Designing a Small Helical Binder for a VOC Family Protein, One Trial at a Time

The surface patch considered here poses a mixed chemical problem. Its middle is greasy, with aromatic and aliphatic side chains that favor contact with other nonpolar groups. Around that middle sit several arginines, which call for negative partners, and a stretch of loop carrying acidic side chains and exposed backbone, which calls for polar ones. A binder has to satisfy all three at once, with most of its contacts coming from a single helix.

The target is a VOC family protein from Acidicapsa, and its sequence is: MTTLMTEPVKTRRANNMVWFELPVTNLERATEFYEIAFGTDLKTDARFPRIAMFPRTSDEAVTGALAEMSSVSPSTDGTVVYLNCDGDIDGVLKRAKAAGGEVLQEVAQLPGGMGWIAQFRDLDGNRVGLHATF
The binder is a 92-residue minibinder, and its starting sequence is: SRKAGAIETLVRAMERMKRRRRRGDGGGDDDDDDEDLREIVRAAAILAEDLPSRQSRLITIILFISLIEWAVEEDPTADEVRDIIEDFLRDL

This is the structural model for those sequences.
Amino acid sequence: MTTLMTEPVKTRRANNMVWFELPVTNLERATEFYEIAFGTDLKTDARFPRIAMFPRTSDEAVTGALAEMSSVSPSTDGTVVYLNCDGDIDGVLKRAKAAGGEVLQEVAQLPGGMGWIAQFRDLDGNRVGLHATF
Amino acid sequence: SRKAGAIETLVRAMERMKRRRRRGDGGGDDDDDDEDLREIVRAAAILAEDLPSRQSRLITIILFISLIEWAVEEDPTADEVRDIIEDFLRDL
Repeated sequence: MTTLMTEPVKTRRANNMVWFELPVTNLERATEFYEIAFGTDLKTDARFPRIAMFPRTSDEAVTGALAEMSSVSPSTDGTVVYLNCDGDIDGVLKRAKAAGGEVLQEVAQLPGGMGWIAQFRDLDGNRVGLHATF
Repeated sequence: SRKAGAIETLVRAMERMKRRRRRGDGGGDDDDDDEDLREIVRAAAILAEDLPSRQSRLITIILFISLIEWAVEEDPTADEVRDIIEDFLRDL
């Protein structure tokens, strides 16, 4: 049996994303915005002063963070992450607007029982999607 | 110890990156940046190796990379960075 070790492994991924970062210019300001919008506390640690992590329900769950950068150019042309707001998409979008964000897409129901989506722009110009299954 | 060696690897990579930042990024040799990144990742993986889930190990490695990037820009002392890392490891 002499299969070449350099041949690519044909693999399907269960999840194509395993971590995300939203760039922000001021971590404290951005953390407050997202805590208000999502109604939750982000995980922060003074030992890692440039990261505020979205909480997760298990050690295996995928999540991401706000990542402070010294220079961020606002743009609607970058990557759009869709964040889980099950049970509260209307509330999340409303609070994001009240906290200074801009509504880019109002809440819309997807066909086929696929849930609801919306979009806002955060204080740093990131375009952020929302998805809820209920 | 294995973890103590990994901490020193991170600190040494940090120090090399600080020196290159002063020269400006156009030194004409991308291999040094790649090698420092590989050392940082390897050392961070050692520091995270006893965590029970793959996701927790990944997040911890990313946190250490972020810490080193912060340290290169904000220039804390090597002892301050060692203290941060050791304090975090005690909480794991």

Both the structures and the outcomes below are computed, by comparing modelled interfaces, and nothing was measured. Each trial alters the best design so far, and its changes are kept only if the result is predicted to be better.

In the starting model, the binder's helix 3 does most of the work. Its L58, I59, I62, L63, F64 and L67 cover the target's V18, W19, F48, I51 and M53. Near the start of that helix, S53, Q55 and S56 meet the polar loop around the target's R56, D59 and E60. Further along, W70 lies on the target's P49 and R50, while E73 and E74 pair with R50. On helix 4, I84, D87, F88 and D91 gather around the target's R47.

Trial 1 combines S56A + E73P, and the pair is predicted to bind much more weakly. S56 had hydrogen-bonded to the target's R56, and E73 had formed a salt bridge with the target's R50. Neither new residue is placed confidently in the model. Proline tends to disrupt a helix and carries no charge, so E73P is a likely contributor, though the two changes are not separated.

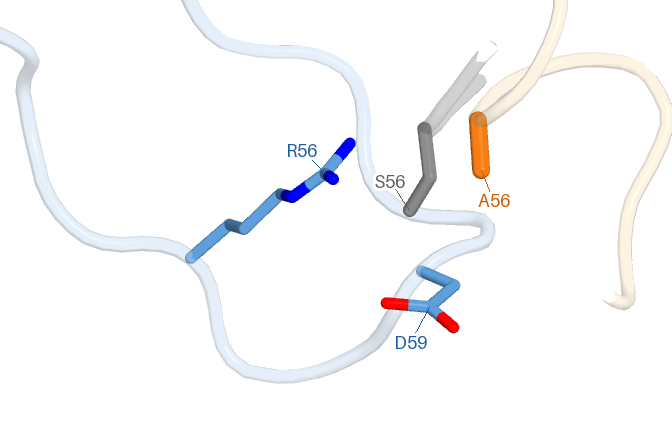
Close-up of S56A, with the old side chain in gray, the new one in orange and the target's R56 and D59 in blue. Throughout, dashed lines are the polar contacts of just the one model drawn; a bond that most other predictions lack is treated as absent in the text.

Trial 2 joins E73D + F88M, and the result is a far poorer predicted binder. D73 keeps the salt bridge to the target's R50, and M88 still touches the target's R47 and F48, as F88 did. The listed contacts therefore do not explain the size of the drop. One possibility is that the aromatic ring at 88 matters, since methionine has none.

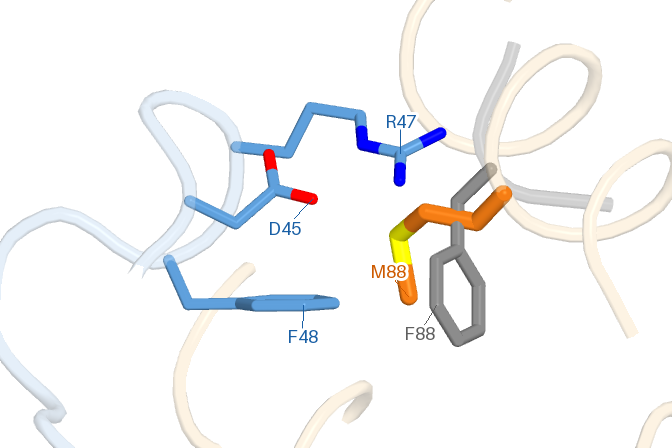
Close-up of F88M beside the target's D45, R47 and F48.

Trial 3 tests I59V + E74D, which together are computed to be unfavorable. I59 had reached both W19 and M53 of the target, and the smaller V59 keeps only W19. D74 retains the salt bridge to the target's R50, while S56 elsewhere loses its hydrogen bond to the target's R56. The lost bulk at 59 probably contributes.

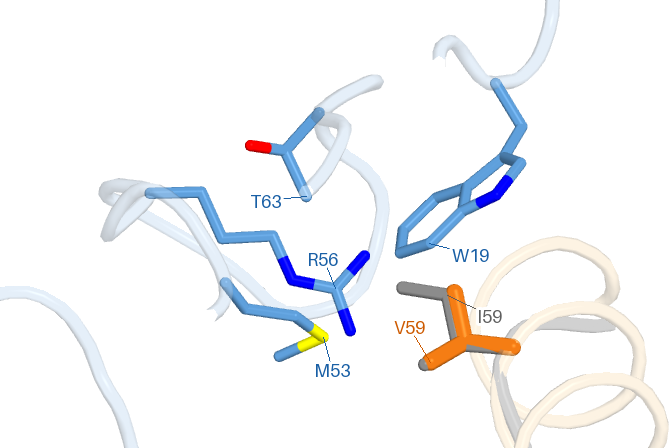
Close-up of I59V, with the target's W19, M53, R56 and T63.

In trial 4 the changes are E69P + D87L, and they are predicted to be very harmful. E69 had only slight contact with the target's R50. D87 had much more to lose: a salt bridge to the target's R47, packing against it, and a hydrogen bond from its own backbone. Neither replacement has a confident position. Leucine cannot pair with an arginine's charge, and proline is a poor fit within a helix, so either change could be responsible.

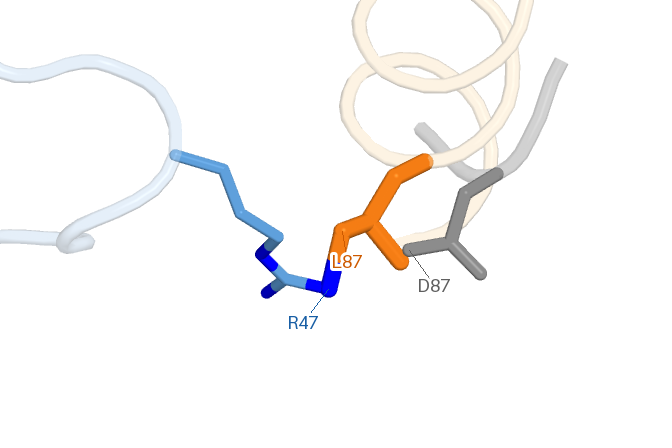
Close-up of D87L next to the target's R47.

Trial 5 brings in I65R + F88Y, and this version is predicted to bind more tightly, so both changes are carried forward. Position 65 has no steady contact with the target before or after. Y88 rests on the target's R47 and F48 just as F88 did. Tyrosine keeps the aromatic ring and adds a polar group, which may suit a place where a greasy residue and a charged one meet, but the contacts do not show which change helps.

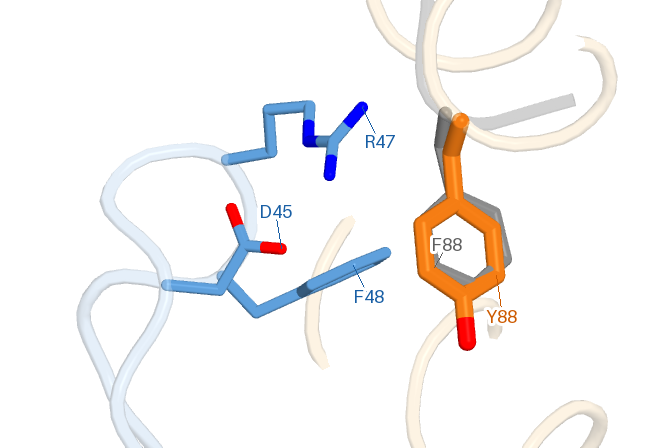
Close-up of F88Y, with the target's D45, R47 and F48.

Trial 6 puts F64L + S66E into this new best design, and the effect is predicted to be neutral, so neither is kept. L64 has less contact with the target's F48 than F64 had. E66 stays against the target's I51 and gains a salt bridge with R50, but E74 loses its own bridge to that same arginine. The new charge pair may simply replace the old one.

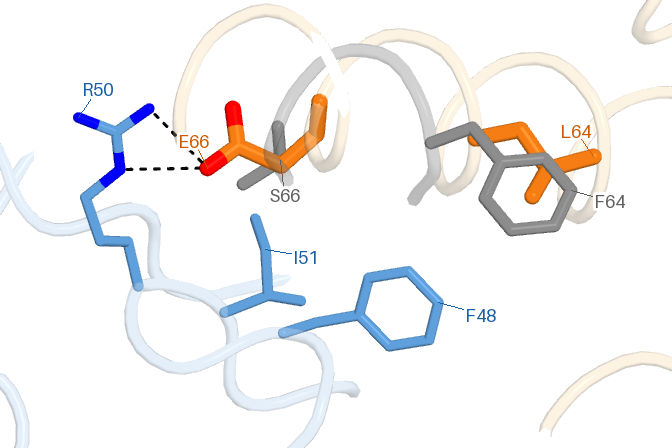
Close-up of S66E and F64L, with the target's F48, R50 and I51.

Trial 7 makes the changes S56H + I84H, and the outcome is a poorer predicted binder. H56 gives up the hydrogen bond to the target's R56 and sits against D59 instead. H84 still touches the target's R47 and adds a hydrogen bond to its backbone, yet D87 loses its salt bridge there. That lost charge pairing may outweigh the new hydrogen bond.

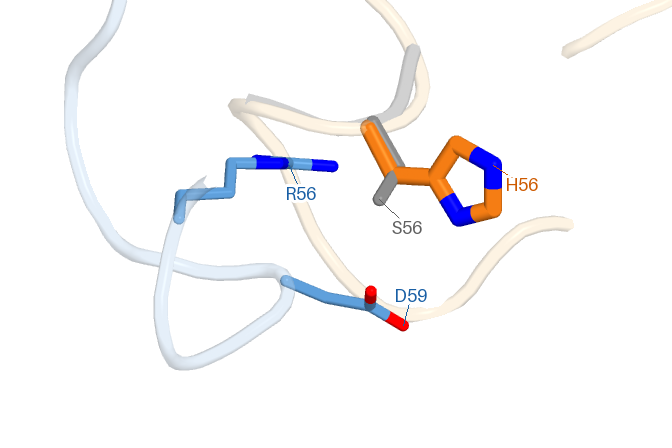
Close-up of S56H, with the target's R56 and D59.

Trial 8 pairs I62A + E73D, and the combination is computed to be favorable; both changes join the best design so far. A62 still meets the target's W19 with a much smaller side chain. D73 keeps its salt bridge to the target's R50 and now packs against it, though E73's hydrogen bond to S70 is gone. Nearby, S53 gains a hydrogen bond to the target's D59. E73D also appeared in trial 2's poor result, so it is not harmful in every setting, but its own share here is unknown.

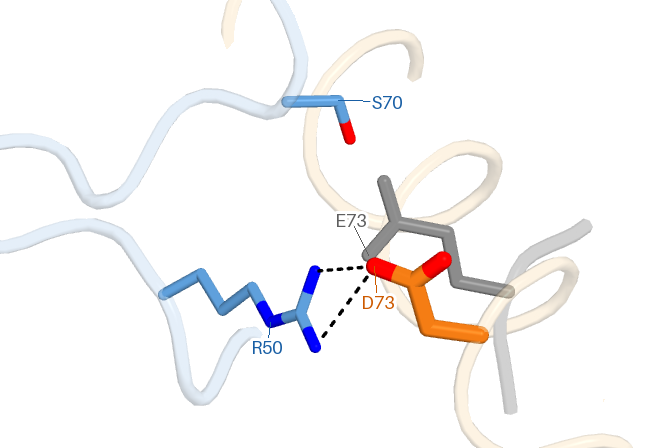
Close-up of E73D, with the target's R50 and S70.

Trial 9 applies S53K + R65H, and the new version is predicted to bind more weakly. S53 had hydrogen-bonded to both the side chain and the backbone of the target's D59; K53 instead forms a salt bridge with E60. R65, which by now pairs with the target's E21, becomes a histidine with no steady contact. Histidine is a less dependable positive charge than arginine, so losing that pair may be part of the cost.

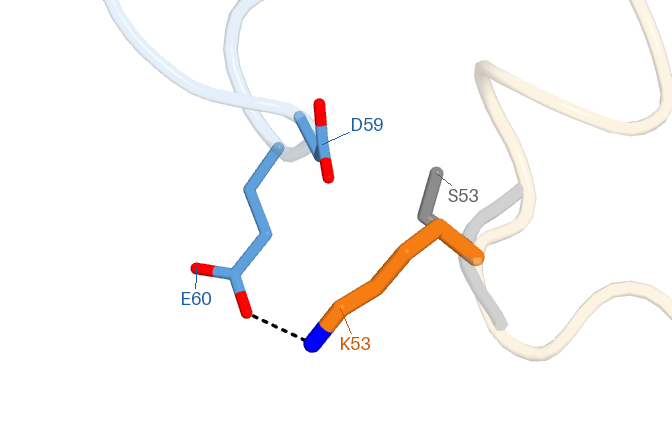
Close-up of S53K, with the target's D59 and E60.

Trial 10 introduces L58F + Y88M, which together are predicted to be severely harmful. F58 moves its contact from the target's V18 to W19. M88 keeps F48 but loses R47, both of which Y88 had touched. This is the second large drop seen with methionine at 88, which again hints that an aromatic ring is favored, although each time another change came with it.

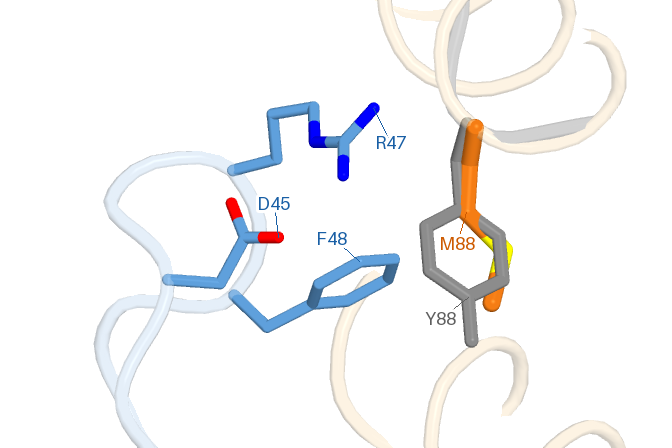
Close-up of Y88M, with the target's D45, R47 and F48.

Trial 11 swaps in W70Y + D91E, and the pair is predicted to be harmless but no improvement, so the best design stays as it was. Y70 remains on the target's P49 and R50, and E91 keeps the salt bridge to R47. Both replacements preserve the character of the original, one aromatic and the other acidic, which probably explains the small effect.

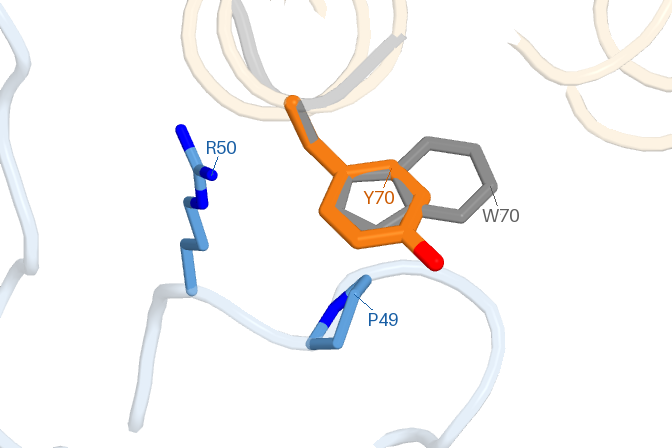
Close-up of W70Y, with the target's P49 and R50.

Trial 12 consists of S53A + L67Q, and it yields a poorer predicted binder. A53 still touches the target's D59 but has lost both hydrogen bonds to it. Q67 stays on the target's F48 and adds a hydrogen bond to the backbone of R47. Alanine's side chain cannot hydrogen-bond, and a polar glutamine is less suited to a greasy neighbor, so either change may carry the cost.

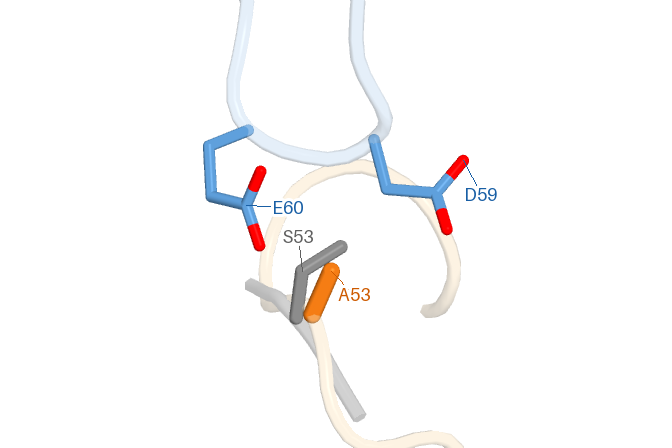
Close-up of S53A, with the target's D59 and E60.

Trial 13 sets S53N + S66F in place, and the predicted effect is about nil; neither is carried forward. N53 keeps contact with the target's D59 without the hydrogen bonds. F66 reaches well beyond S66's single partner, I51, to touch the target's E21, A67 and M69 too. The larger nonpolar surface may offset what is lost at 53.

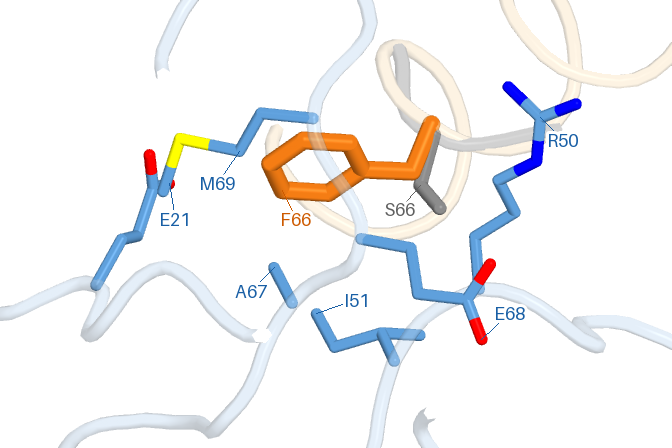
Close-up of S66F, with the target's E21, R50, I51, A67, E68 and M69.

Trial 14 changes two lightly engaged residues, S56A + E69T, and is computed to be unfavorable. S56 had brushed the target's R56 and D59, and A56 has no steady contact. E69 had made slight contact with the target's R50, E68, M69 and S70, of which T69 keeps only R50. S53 also loses its hydrogen bond to the D59 side chain. Less polar contact is a plausible reason, shared between the two sites.

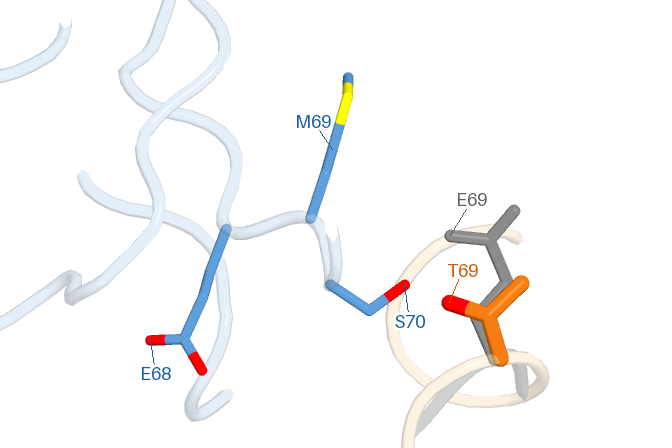
Close-up of E69T, with the target's E68, M69 and S70.

Trial 15 combines Q55D + A62F, and predicted binding is far weaker. Q55 had hydrogen-bonded to the backbones of the target's V18 and T63; D55 loses both and lies close to E60, a residue of the same charge. F62 still meets the target's W19, as A62 did. Repulsion between the two acids likely contributes, though the bulk at 62 cannot be ruled out.

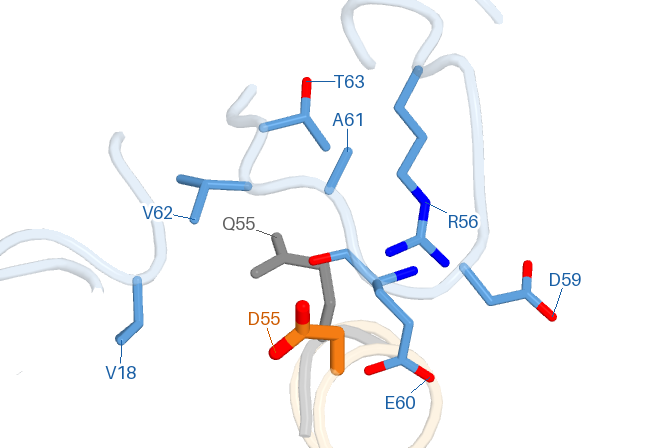
Close-up of Q55D, with the target's V18, R56, D59, E60, A61, V62 and T63.

Trial 16 places tyrosine twice, as E74Y + D91Y, and this is predicted to be harmful. E74 had a salt bridge to the target's R50, and Y74 makes only light contact there. D91 had one to the target's R47, and Y91 has no steady contact at all. A neutral tyrosine cannot replace an acid's charge, which fits the loss.

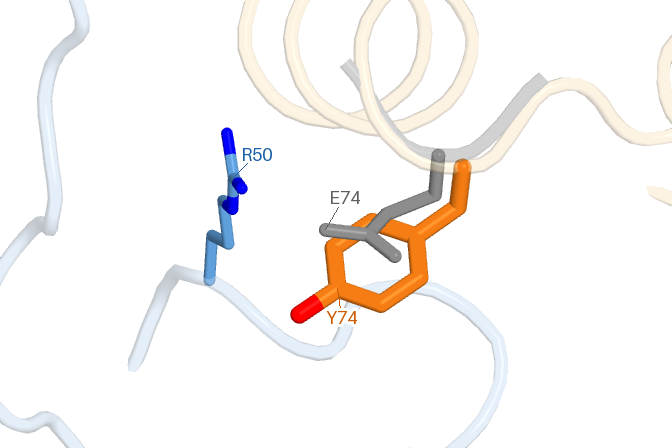
Close-up of E74Y beside the target's R50.

Trial 17 takes L58F + W70A, and the result is a poorer predicted binder. F58 loses L58's contact with the target's V18. A70 holds on to R50 but no longer reaches P49, both of which W70 had covered. Alanine offers far less surface than tryptophan, a likely part of the cost.

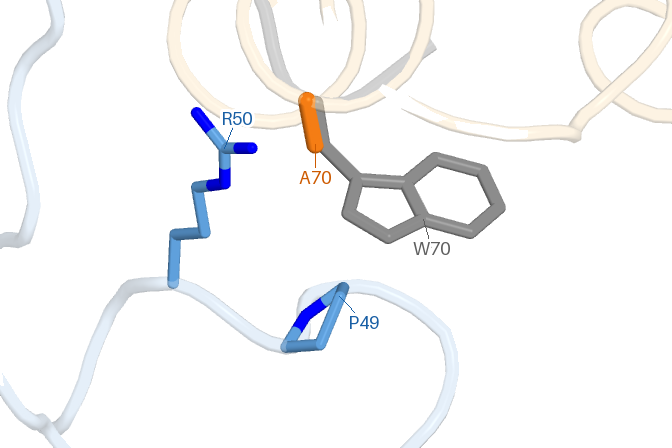
Close-up of W70A, with the target's P49 and R50.

Trial 18 tries L58F + E69F, and the two are predicted to weaken binding. F58 again leaves the target's V18, this time for W19, while F69 touches only R50, and only lightly. S53 and Q55 lose contacts with the target's D59 and R56. The larger ring at 58 may not fit as well as leucine, but no trial tests it alone.

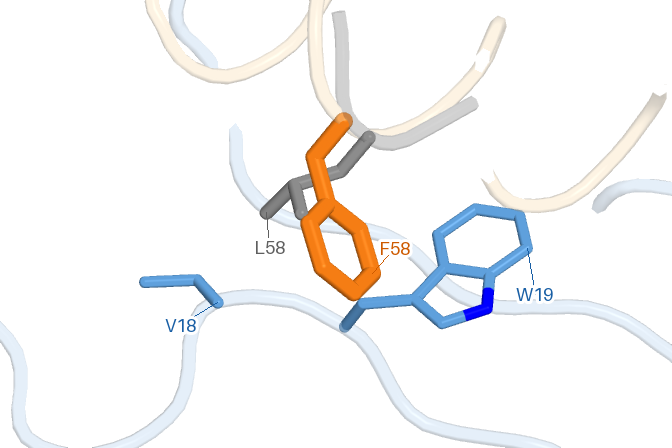
Close-up of L58F, with the target's V18 and W19.

Trial 19 uses gentler swaps, L58M + I84V, and they are computed to make no real difference, so neither is kept. M58 moves from the target's V18 to W19, and V84 keeps R47 while adding F48. All four side chains are nonpolar, which may be why little changes.

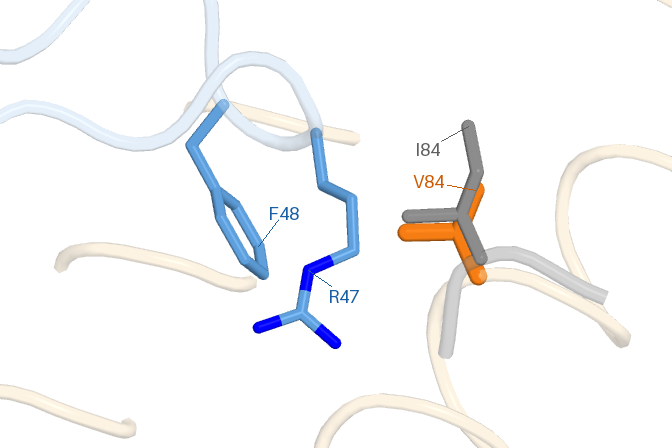
Close-up of I84V, with the target's R47 and F48.

The best design overall is therefore the one reached in trial 8. It carries four changes from the start, I62A, I65R, E73D and F88Y, and is predicted to bind more tightly than the starting design. Its sequence is: SRKAGAIETLVRAMERMKRRRRRGDGGGDDDDDDEDLREIVRAAAILAEDLPSRQSRLITIALFRSLIEWAVDEDPTADEVRDIIEDYLRDL

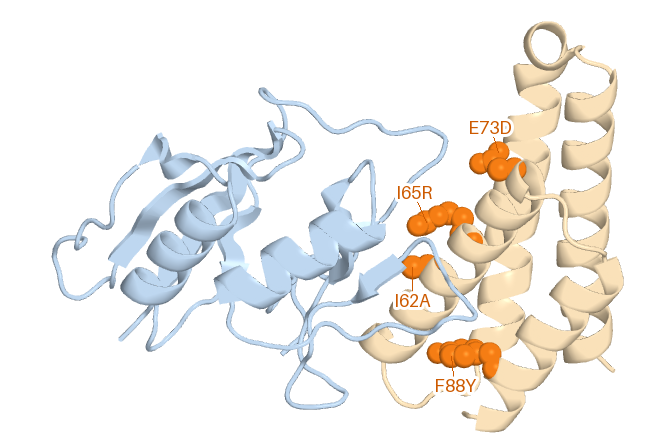
The whole final complex, with the target in pale blue, the binder in pale orange and the side chains that differ from the start as orange spheres.

What does this target want from a binder? For its greasy middle, the predictions favor nonpolar side chains on helix 3. Isoleucine at 59 looks better than valine, and leucine at 67 better than glutamine, each judged from one paired trial. At 58, leucine or methionine is tolerated, while phenylalanine appears only in losing combinations. At 62, alanine is part of an improvement and phenylalanine part of a large loss, so small seems safer there.

For the target's arginines, the predictions favor acids. D87 and D91 serve R47, and glutamate also seems acceptable at 91. D73 and E74 serve R50, and an aromatic ring at 70, tryptophan or tyrosine, lies beside them. At 88, tyrosine or phenylalanine is favored over methionine. Arginine at 65 can pair with the target's acidic E21.

For the polar loop, uncharged hydrogen-bonding side chains look best: glutamine at 55, and serine at 53 and 56. Asparagine at 53 was neutral only alongside S66F, so its own effect is unclear. The things to avoid are proline within helix 3, an acid at 55 near the target's E60, and the loss of acids that face arginines. Because every trial made two changes at once, these lessons are leanings to test one at a time, and whether any of these designs really binds remains unknown.